A phenylalanine on a short helix, with glutamates on either side and a leucine nearby, is the most distinctive residue of this site, which combines greasy side chains with a largely acidic rim. The target is a putative tRNA (cytidine(34)-2'-O)-methyltransferase from Criibacterium bergeronii, and the binder is an 85-residue minibinder that meets it with two helices. All structures and binding effects here are computed, and none has been measured.

Target sequence: MSLNIVLYEPEIALNTGNIVRTCVCTGATLHMIRPFGFIMSERTIKRSGMDYIQHADIRYYDSFEEYFEKYDLEKMFFFTTKSTKFHTEVKYPEDSHIIFGPESRGLPEKVRSLNPDHNVRIPMKNQDYVRSLNLANSVCVGIYEVIRQQNLSYFI

Starting binder: MLPFNERELAMLRQLRRNLEINRREFLEELDEIAEAAERGASGEATLAAVEQAYEDYVRFSRGLVRLFLRRVAKSQERRAEAARQ

Predicted complex (target, then binder):
Amino acid sequence: MSLNIVLYEPEIALNTGNIVRTCVCTGATLHMIRPFGFIMSERTIKRSGMDYIQHADIRYYDSFEEYFEKYDLEKMFFFTTKSTKFHTEVKYPEDSHIIFGPESRGLPEKVRSLNPDHNVRIPMKNQDYVRSLNLANSVCVGIYEVIRQQNLSYFI
Amino acid sequence: MLPFNERELAMLRQLRRNLEINRREFLEELDEIAEAAERGASGEATLAAVEQAYEDYVRFSRGLVRLFLRRVAKSQERRAEAARQ
Repeated sequence: MSLNIVLYEPEIALNTGNIVRTCVCTGATLHMIRPFGFIMSERTIKRSGMDYIQHADIRYYDSFEEYFEKYDLEKMFFFTTKSTKFHTEVKYPEDSHIIFGPESRGLPEKVRSLNPDHNVRIPMKNQDYVRSLNLANSVCVGIYEVIRQQNLSYFI
Repeated sequence: MLPFNERELAMLRQLRRNLEINRREFLEELDEIAEAAERGASGEATLAAVEQAYEDYVRFSRGLVRLFLRRVAKSQERRAEAARQ
């Protein structure tokens, strides 16, 4: 059984650093799809809190199609504010991948259309000034729903 | 290979729809490039943006077809195995 977090073209190194920590704490594999909005350098890693990176299982892809050629579409779940289905309203099979878009735009329609039944959103208040959660927070909410549905005996 | 069943036909129809969406996004990107050119982007920047947009479009379209072929192959294998039992 594996936990998989997928970042589609992430833009902000600090968010990625927080997500790396989440992956280490949960045992999740982090899948990072280029291009990034930042350079993966030792300085950027250190400033973003990516000290945990030496303990992380991180896989890099030059494009989204390189990623999706390797994995089962039926196990992919796409986090988008464009969905009407909440992230708690689907069943996450073993080896599920939860996929998040870039901070500024979210997942593009070409990705959100691959398997629309697997598009989900995190519930938020319906207010004019509420648009989206921070990426690192969204990832944390998403991965812990997968964990909640799985066997918690693997955690302390 | 067996003739396509309804599920496999749905996969083919979804491929067509996904290709249409990718094409539309490419054309929208061309519109954005044109707007940037109207605002003073250099000719070199404009051509580079068009080349990059086209390469992205082709790469994603090829990925969609490959995904479809893989899903159909898996479905056909499962159906063939079931027929042997």

Each candidate carries edits to the reference, the best design so far, which is initially the starting binder.

## Candidate 1

The edit is K to Q at position 74, in the binder's second helix, where the lysine forms a salt bridge with target D72. Is it predicted to hurt or help binding?

It hurts, by a wide margin, and is discarded. The model cannot place this binder on the target with confidence. Glutamine is polar but uncharged, so the likely cost is the lost attraction to D72.

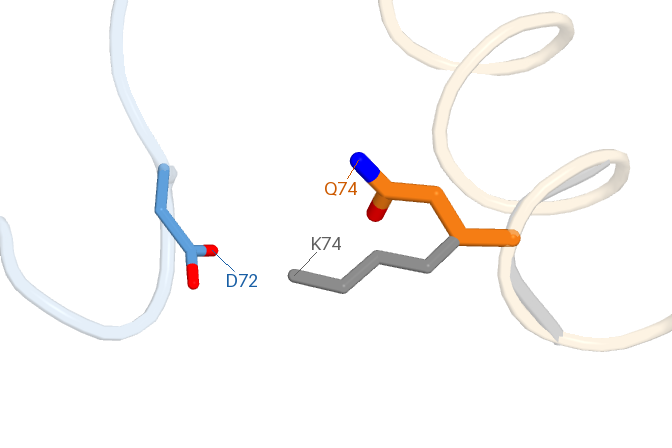
K to Q at position 74 near target D72, overlaid on the reference's pose, with the old side chain gray, the new one orange and target residues blue. Throughout, dashed lines are the polar contacts of just the one model drawn; the text goes by what most predictions agree on, which may be fewer bonds.

## Candidate 2

The edits are E to R at position 32, in the first helix, and S to N at position 75, in the second. Neither original residue has a stable contact with the target. True or false: together they are predicted to favor binding.

True, and this becomes the reference. The new residues make no stable contact either, so the interface does not explain the gain. A more positive binder may suit this acidic site, but neither edit is tested alone.

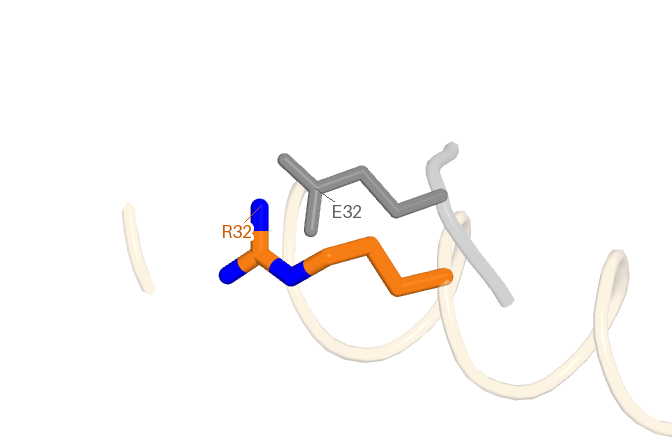
E to R at position 32, with no target residue near enough to show.

## Candidate 3

The edit is F to L at position 60, in the second helix, where the ring rests against target F64, F68 and K110. Is this variant predicted to be a tighter or a looser binder than the reference?

Much looser, so the phenylalanine stays. No reliable binding arrangement emerges. Leucine is also hydrophobic, but it is smaller and lacks a flat face, so it probably fits this aromatic patch less well.

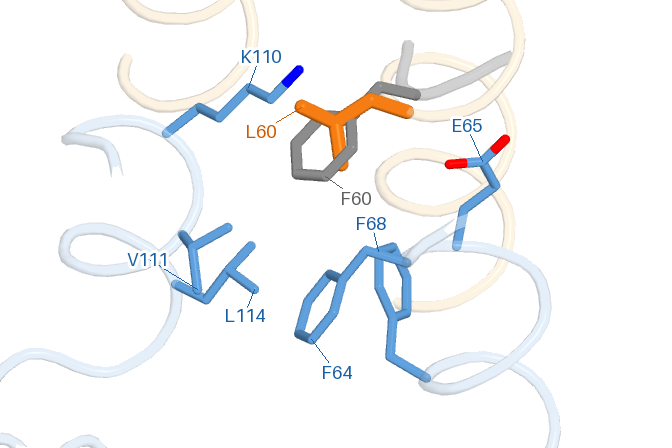
F to L at position 60, overlaid on the reference's pose, among target F64, E65, F68, K110, V111 and L114.

## Candidate 4

The edit is E to G at position 25, in the first helix. The glutamate hydrogen-bonds to the backbone of target E109 and K110 and leans on K110, despite lying near the like charge of E109. Does predicted binding drop?

Yes, it drops steeply, and the reference stands. The model finds no dependable placement. Target E109 and K110 begin a helix, where exposed backbone NH groups welcome a carboxylate, and those bonds probably outweigh the repulsion. Glycine may also weaken the binder's own helix.

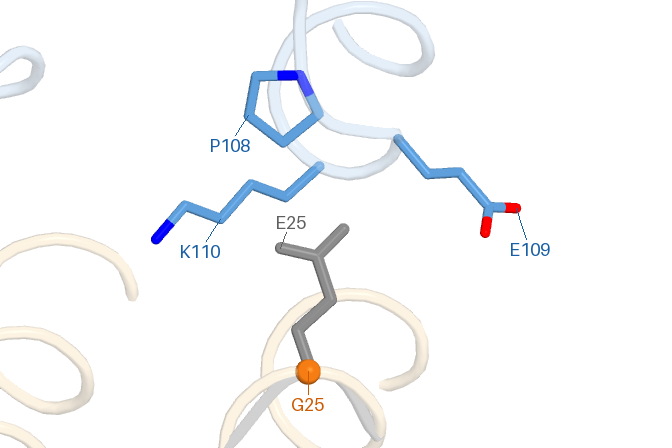
E to G at position 25, overlaid on the reference's pose, beside target P108, E109 and K110.

## Candidate 5

The edit is R to T at position 59, in the second helix. The arginine lies against target S63 and E65 and forms a salt bridge with the latter. Should the variant be considered a downgrade in predicted binding?

Yes, a large downgrade, and it is set aside. Its position on the target is uncertain. Threonine is short and neutral, so it presumably supplies neither the long packing surface nor the charge that suits E65.

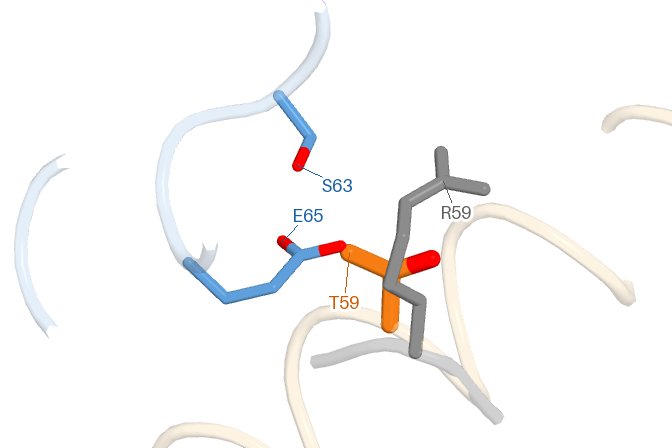
R to T at position 59, overlaid on the reference's pose, near target S63 and E65.

## Candidate 6

The edit is N to T at position 18, in the first helix, where the asparagine only grazes target S113 and L114. Is the variant predicted to bind worse than the reference?

No, it is better, and it becomes the reference. T18 hydrogen-bonds to target S113, including its backbone, and binder F60 gains packing against target V111. A hydroxyl on a short side chain seems to suit this close approach, turning a glancing contact into a specific one.

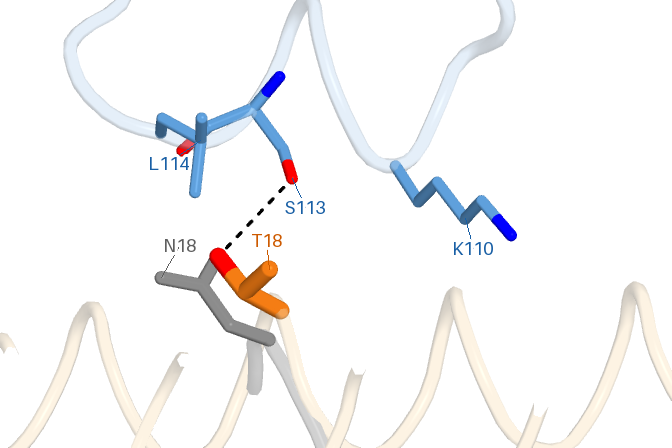
N to T at position 18, beside target K110, S113 and L114.

## Candidate 7

The edits, all in the second helix, are R to F at position 59, F to Y at position 60 and R to K at position 70. Binder R59 pairs with target E65, and F60 touches target E65, F68, K110 and V111. Binder R70 rests on target E69 and hydrogen-bonds to the backbone of F68, E69 and Y71. Is the combination predicted to hurt or help?

It hurts severely and is dropped, with no trustworthy model of the complex. Position 59 loses its charge, position 60 brings a hydroxyl to a greasy patch, and lysine cannot span backbone carbonyls as arginine can. Any of these could be responsible.

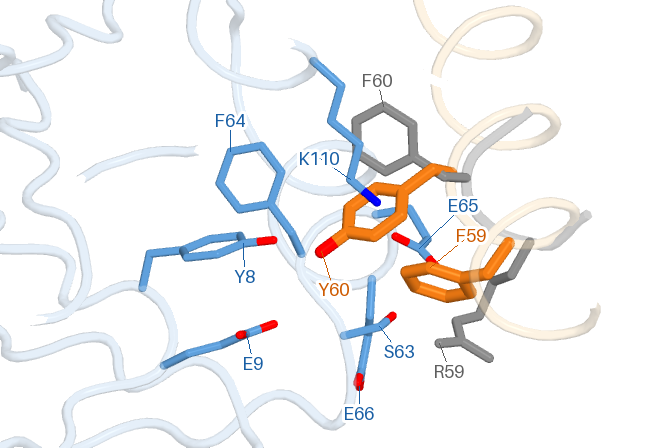
F to Y at position 60 and R to F at position 59, overlaid on the reference's pose, with target residues including S63, F64, E65 and K110.

## Candidate 8

The edits are R to Q at position 17, in the first helix, and R to H at position 66, in the second. Binder R17 has no lasting target contact, while R66 forms a salt bridge with target E69. True or false: the pair is predicted to favor binding.

False; predicted binding is about the same, and the reference is retained. Q17 also stays clear of the target, H66 hydrogen-bonds to E69, and binder Q14 gains contact with target P116. A hydrogen bond may be enough at E69, although the two edits could offset each other.

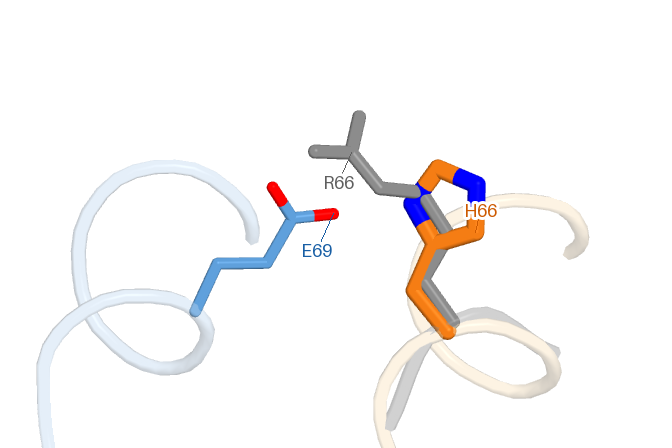
R to H at position 66, next to target E69.

## Candidate 9

The edits are R to T at position 59, F to Q at position 60 and R to Y at position 70. The original residues respectively pair with target E65, cover the patch around F68 and bond to the backbone around E69. Is the predicted binding tighter or looser?

Far looser, so nothing is carried forward. The model settles on no convincing arrangement. The edit at position 59 is already damaging alone in candidate 5, so the result says little about the other two.

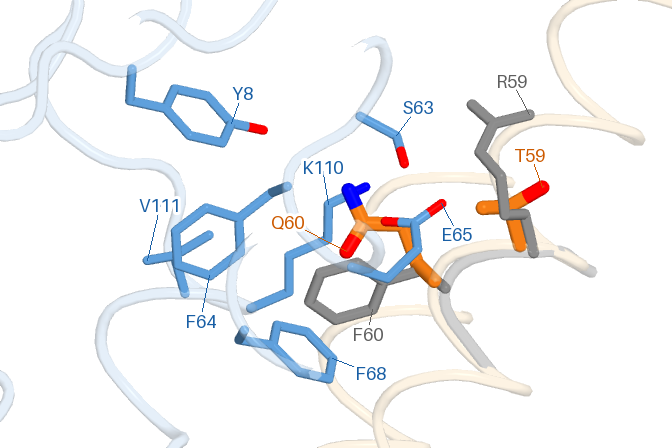
F to Q at position 60 and R to T at position 59, overlaid on the reference's pose, with target residues including S63, F64, E65 and F68.

## Candidate 10

The edits are E to A at position 6, L to F at position 15 and R to S at position 39. All lie in the first helix, and none of the original residues touches the target consistently. Does predicted binding drop?

No, it climbs, and this is the new reference. The replacements make no consistent contact either, but binder R7 gains a salt bridge with target E74, and binder Q14 packs against target P116. Removing the neighboring negative charge might free R7, though no single edit can be credited.

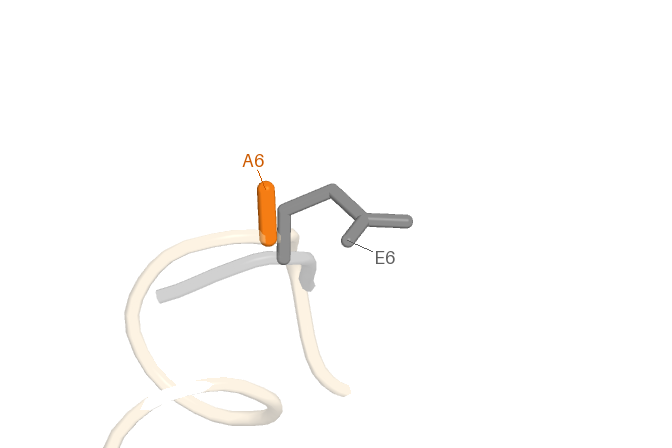
E to A at position 6, with no target residue within drawing range.

## Candidate 11

The edits are E to M at position 25, R to K at position 59 and L to F at position 67. Binder E25 bonds to the backbone of target E109 and K110, R59 pairs with target E65, and L67, in the second helix, nestles against target F68 and L73. Is this a predicted downgrade?

Yes, a major one, and the reference stands. M25 touches K110 without the backbone bonds, K59 touches E65 without a salt bridge, and F67 retains only L73. Binder F60 picks up target F64, but R7 loses E74. The lost polar contacts plausibly matter, although the blame cannot be divided.

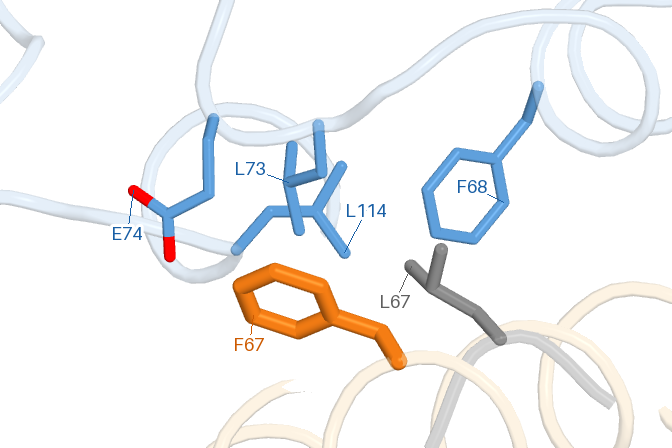
L to F at position 67, near target F68, L73, E74 and L114.

## Candidate 12

The edit is R to K at position 71, in the second helix, where the arginine lies on target L73 and forms a salt bridge with E74. Is the variant predicted to bind worse?

Yes, worse, so the arginine stays. K71 still touches L73, but neither it nor binder R7 pairs with E74. Since the charge is unchanged, arginine's longer reach and forked tip probably make the difference.

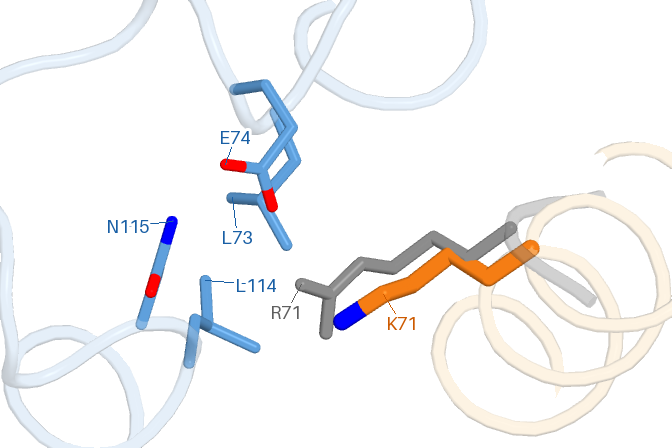
R to K at position 71, near target L73, E74, L114 and N115.

## Candidate 13

The edits are T to L at position 18 and E to Y at position 25. Binder T18 hydrogen-bonds to target S113, and E25 to the backbone of target E109 and K110. Is the pair predicted to hurt or help?

It hurts greatly and is not kept. L18 packs against S113 and L114, and Y25 against P108 and K110, both without the hydrogen bonds. Binder F60 gains target F64, but binder R7, Q14 and R70 lose contacts with target E74, P116 and the F68 backbone, respectively. Bulk appears to be a poor substitute for these polar bonds, though neither edit is isolated.

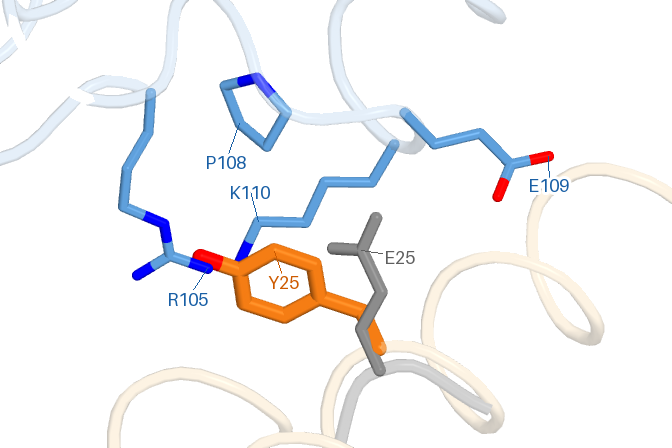
E to Y at position 25, beside target R105, P108, E109 and K110.

## Candidate 14

The edits, all in the first helix, are Q to P at position 14, N to S at position 22 and E to A at position 25. Binder Q14 bonds to the backbone of target S113 and touches P116, N22 just brushes target K110, and E25 bonds to the backbone of E109 and K110. True or false: this set is predicted to favor binding.

False; it strongly disfavors binding and is discarded. P14 and A25 lose stable contact, S22 remains marginal, and binder R7 loses target E74. Proline may distort the helix, and the missing glutamate is again a suspect.

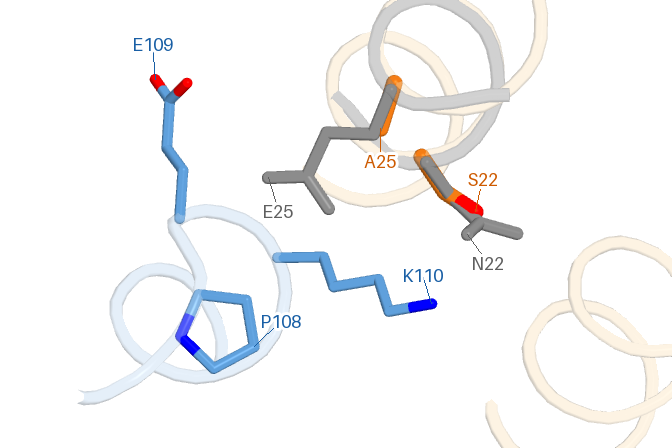
E to A at position 25 and N to S at position 22, near target P108, E109 and K110.

## Candidate 15

The edit is I to E at position 21, in the first helix, where the isoleucine sits against target E109 and K110. Is the predicted binding tighter or looser?

Looser, so the isoleucine stays. E21 keeps the packing but puts a negative charge near E109. Binder E25 gains a salt bridge with K110 while losing its bond to the E109 backbone, and binder T18 trades a hydrogen bond to S113 for packing. Repulsion probably unsettles this part of the interface.

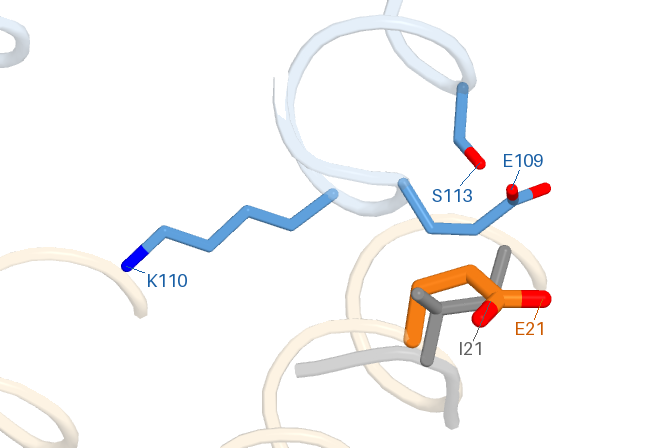
I to E at position 21, beside target E109, K110 and S113.

## The best design

Candidate 10 is the best overall, with a confidently modelled interface and predicted binding far better than the starting binder's. It accumulates the edits of candidates 2, 6 and 10, and among the edited residues only T18 contacts the target steadily.

Final sequence: MLPFNARELAMLRQFRRTLEINRREFLEELDRIAEAAESGASGEATLAAVEQAYEDYVRFSRGLVRLFLRRVAKNQERRAEAARQ

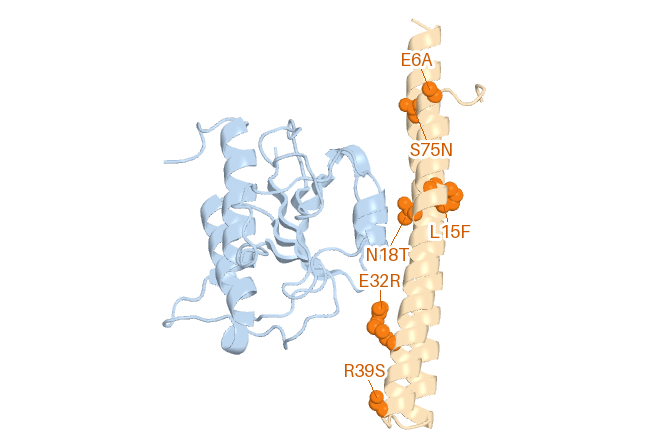
The final complex, with the target pale blue, the binder pale orange and the side chains that differ from the start as orange spheres.

## What this target wants

Along the binder's second helix, the predictions favor positive side chains facing the acidic rim: R59 for target E65, R71 for E74 and K74 for D72. Binder R7 also reaches E74 from the first helix, while position 66 appears to tolerate histidine. The greasy patch favors phenylalanine at position 60. Binder L67 and R70 add packing and backbone bonds, but neither is tested alone.

Along the first helix, the predictions favor threonine at position 18 for target S113, nonpolar isoleucine at 21, and glutamate at 25 for the backbone of target E109 and K110. Binder Q14 and R24 also contact S113 and E109, respectively, though their individual worth is untested.

The predictions argue against neutralizing position 59 or 74, shrinking the ring at 60, exchanging arginine for lysine at 71, or placing an acid at 21. They also favor keeping E25 despite the like charge beside it, since every candidate that replaces it fares far worse.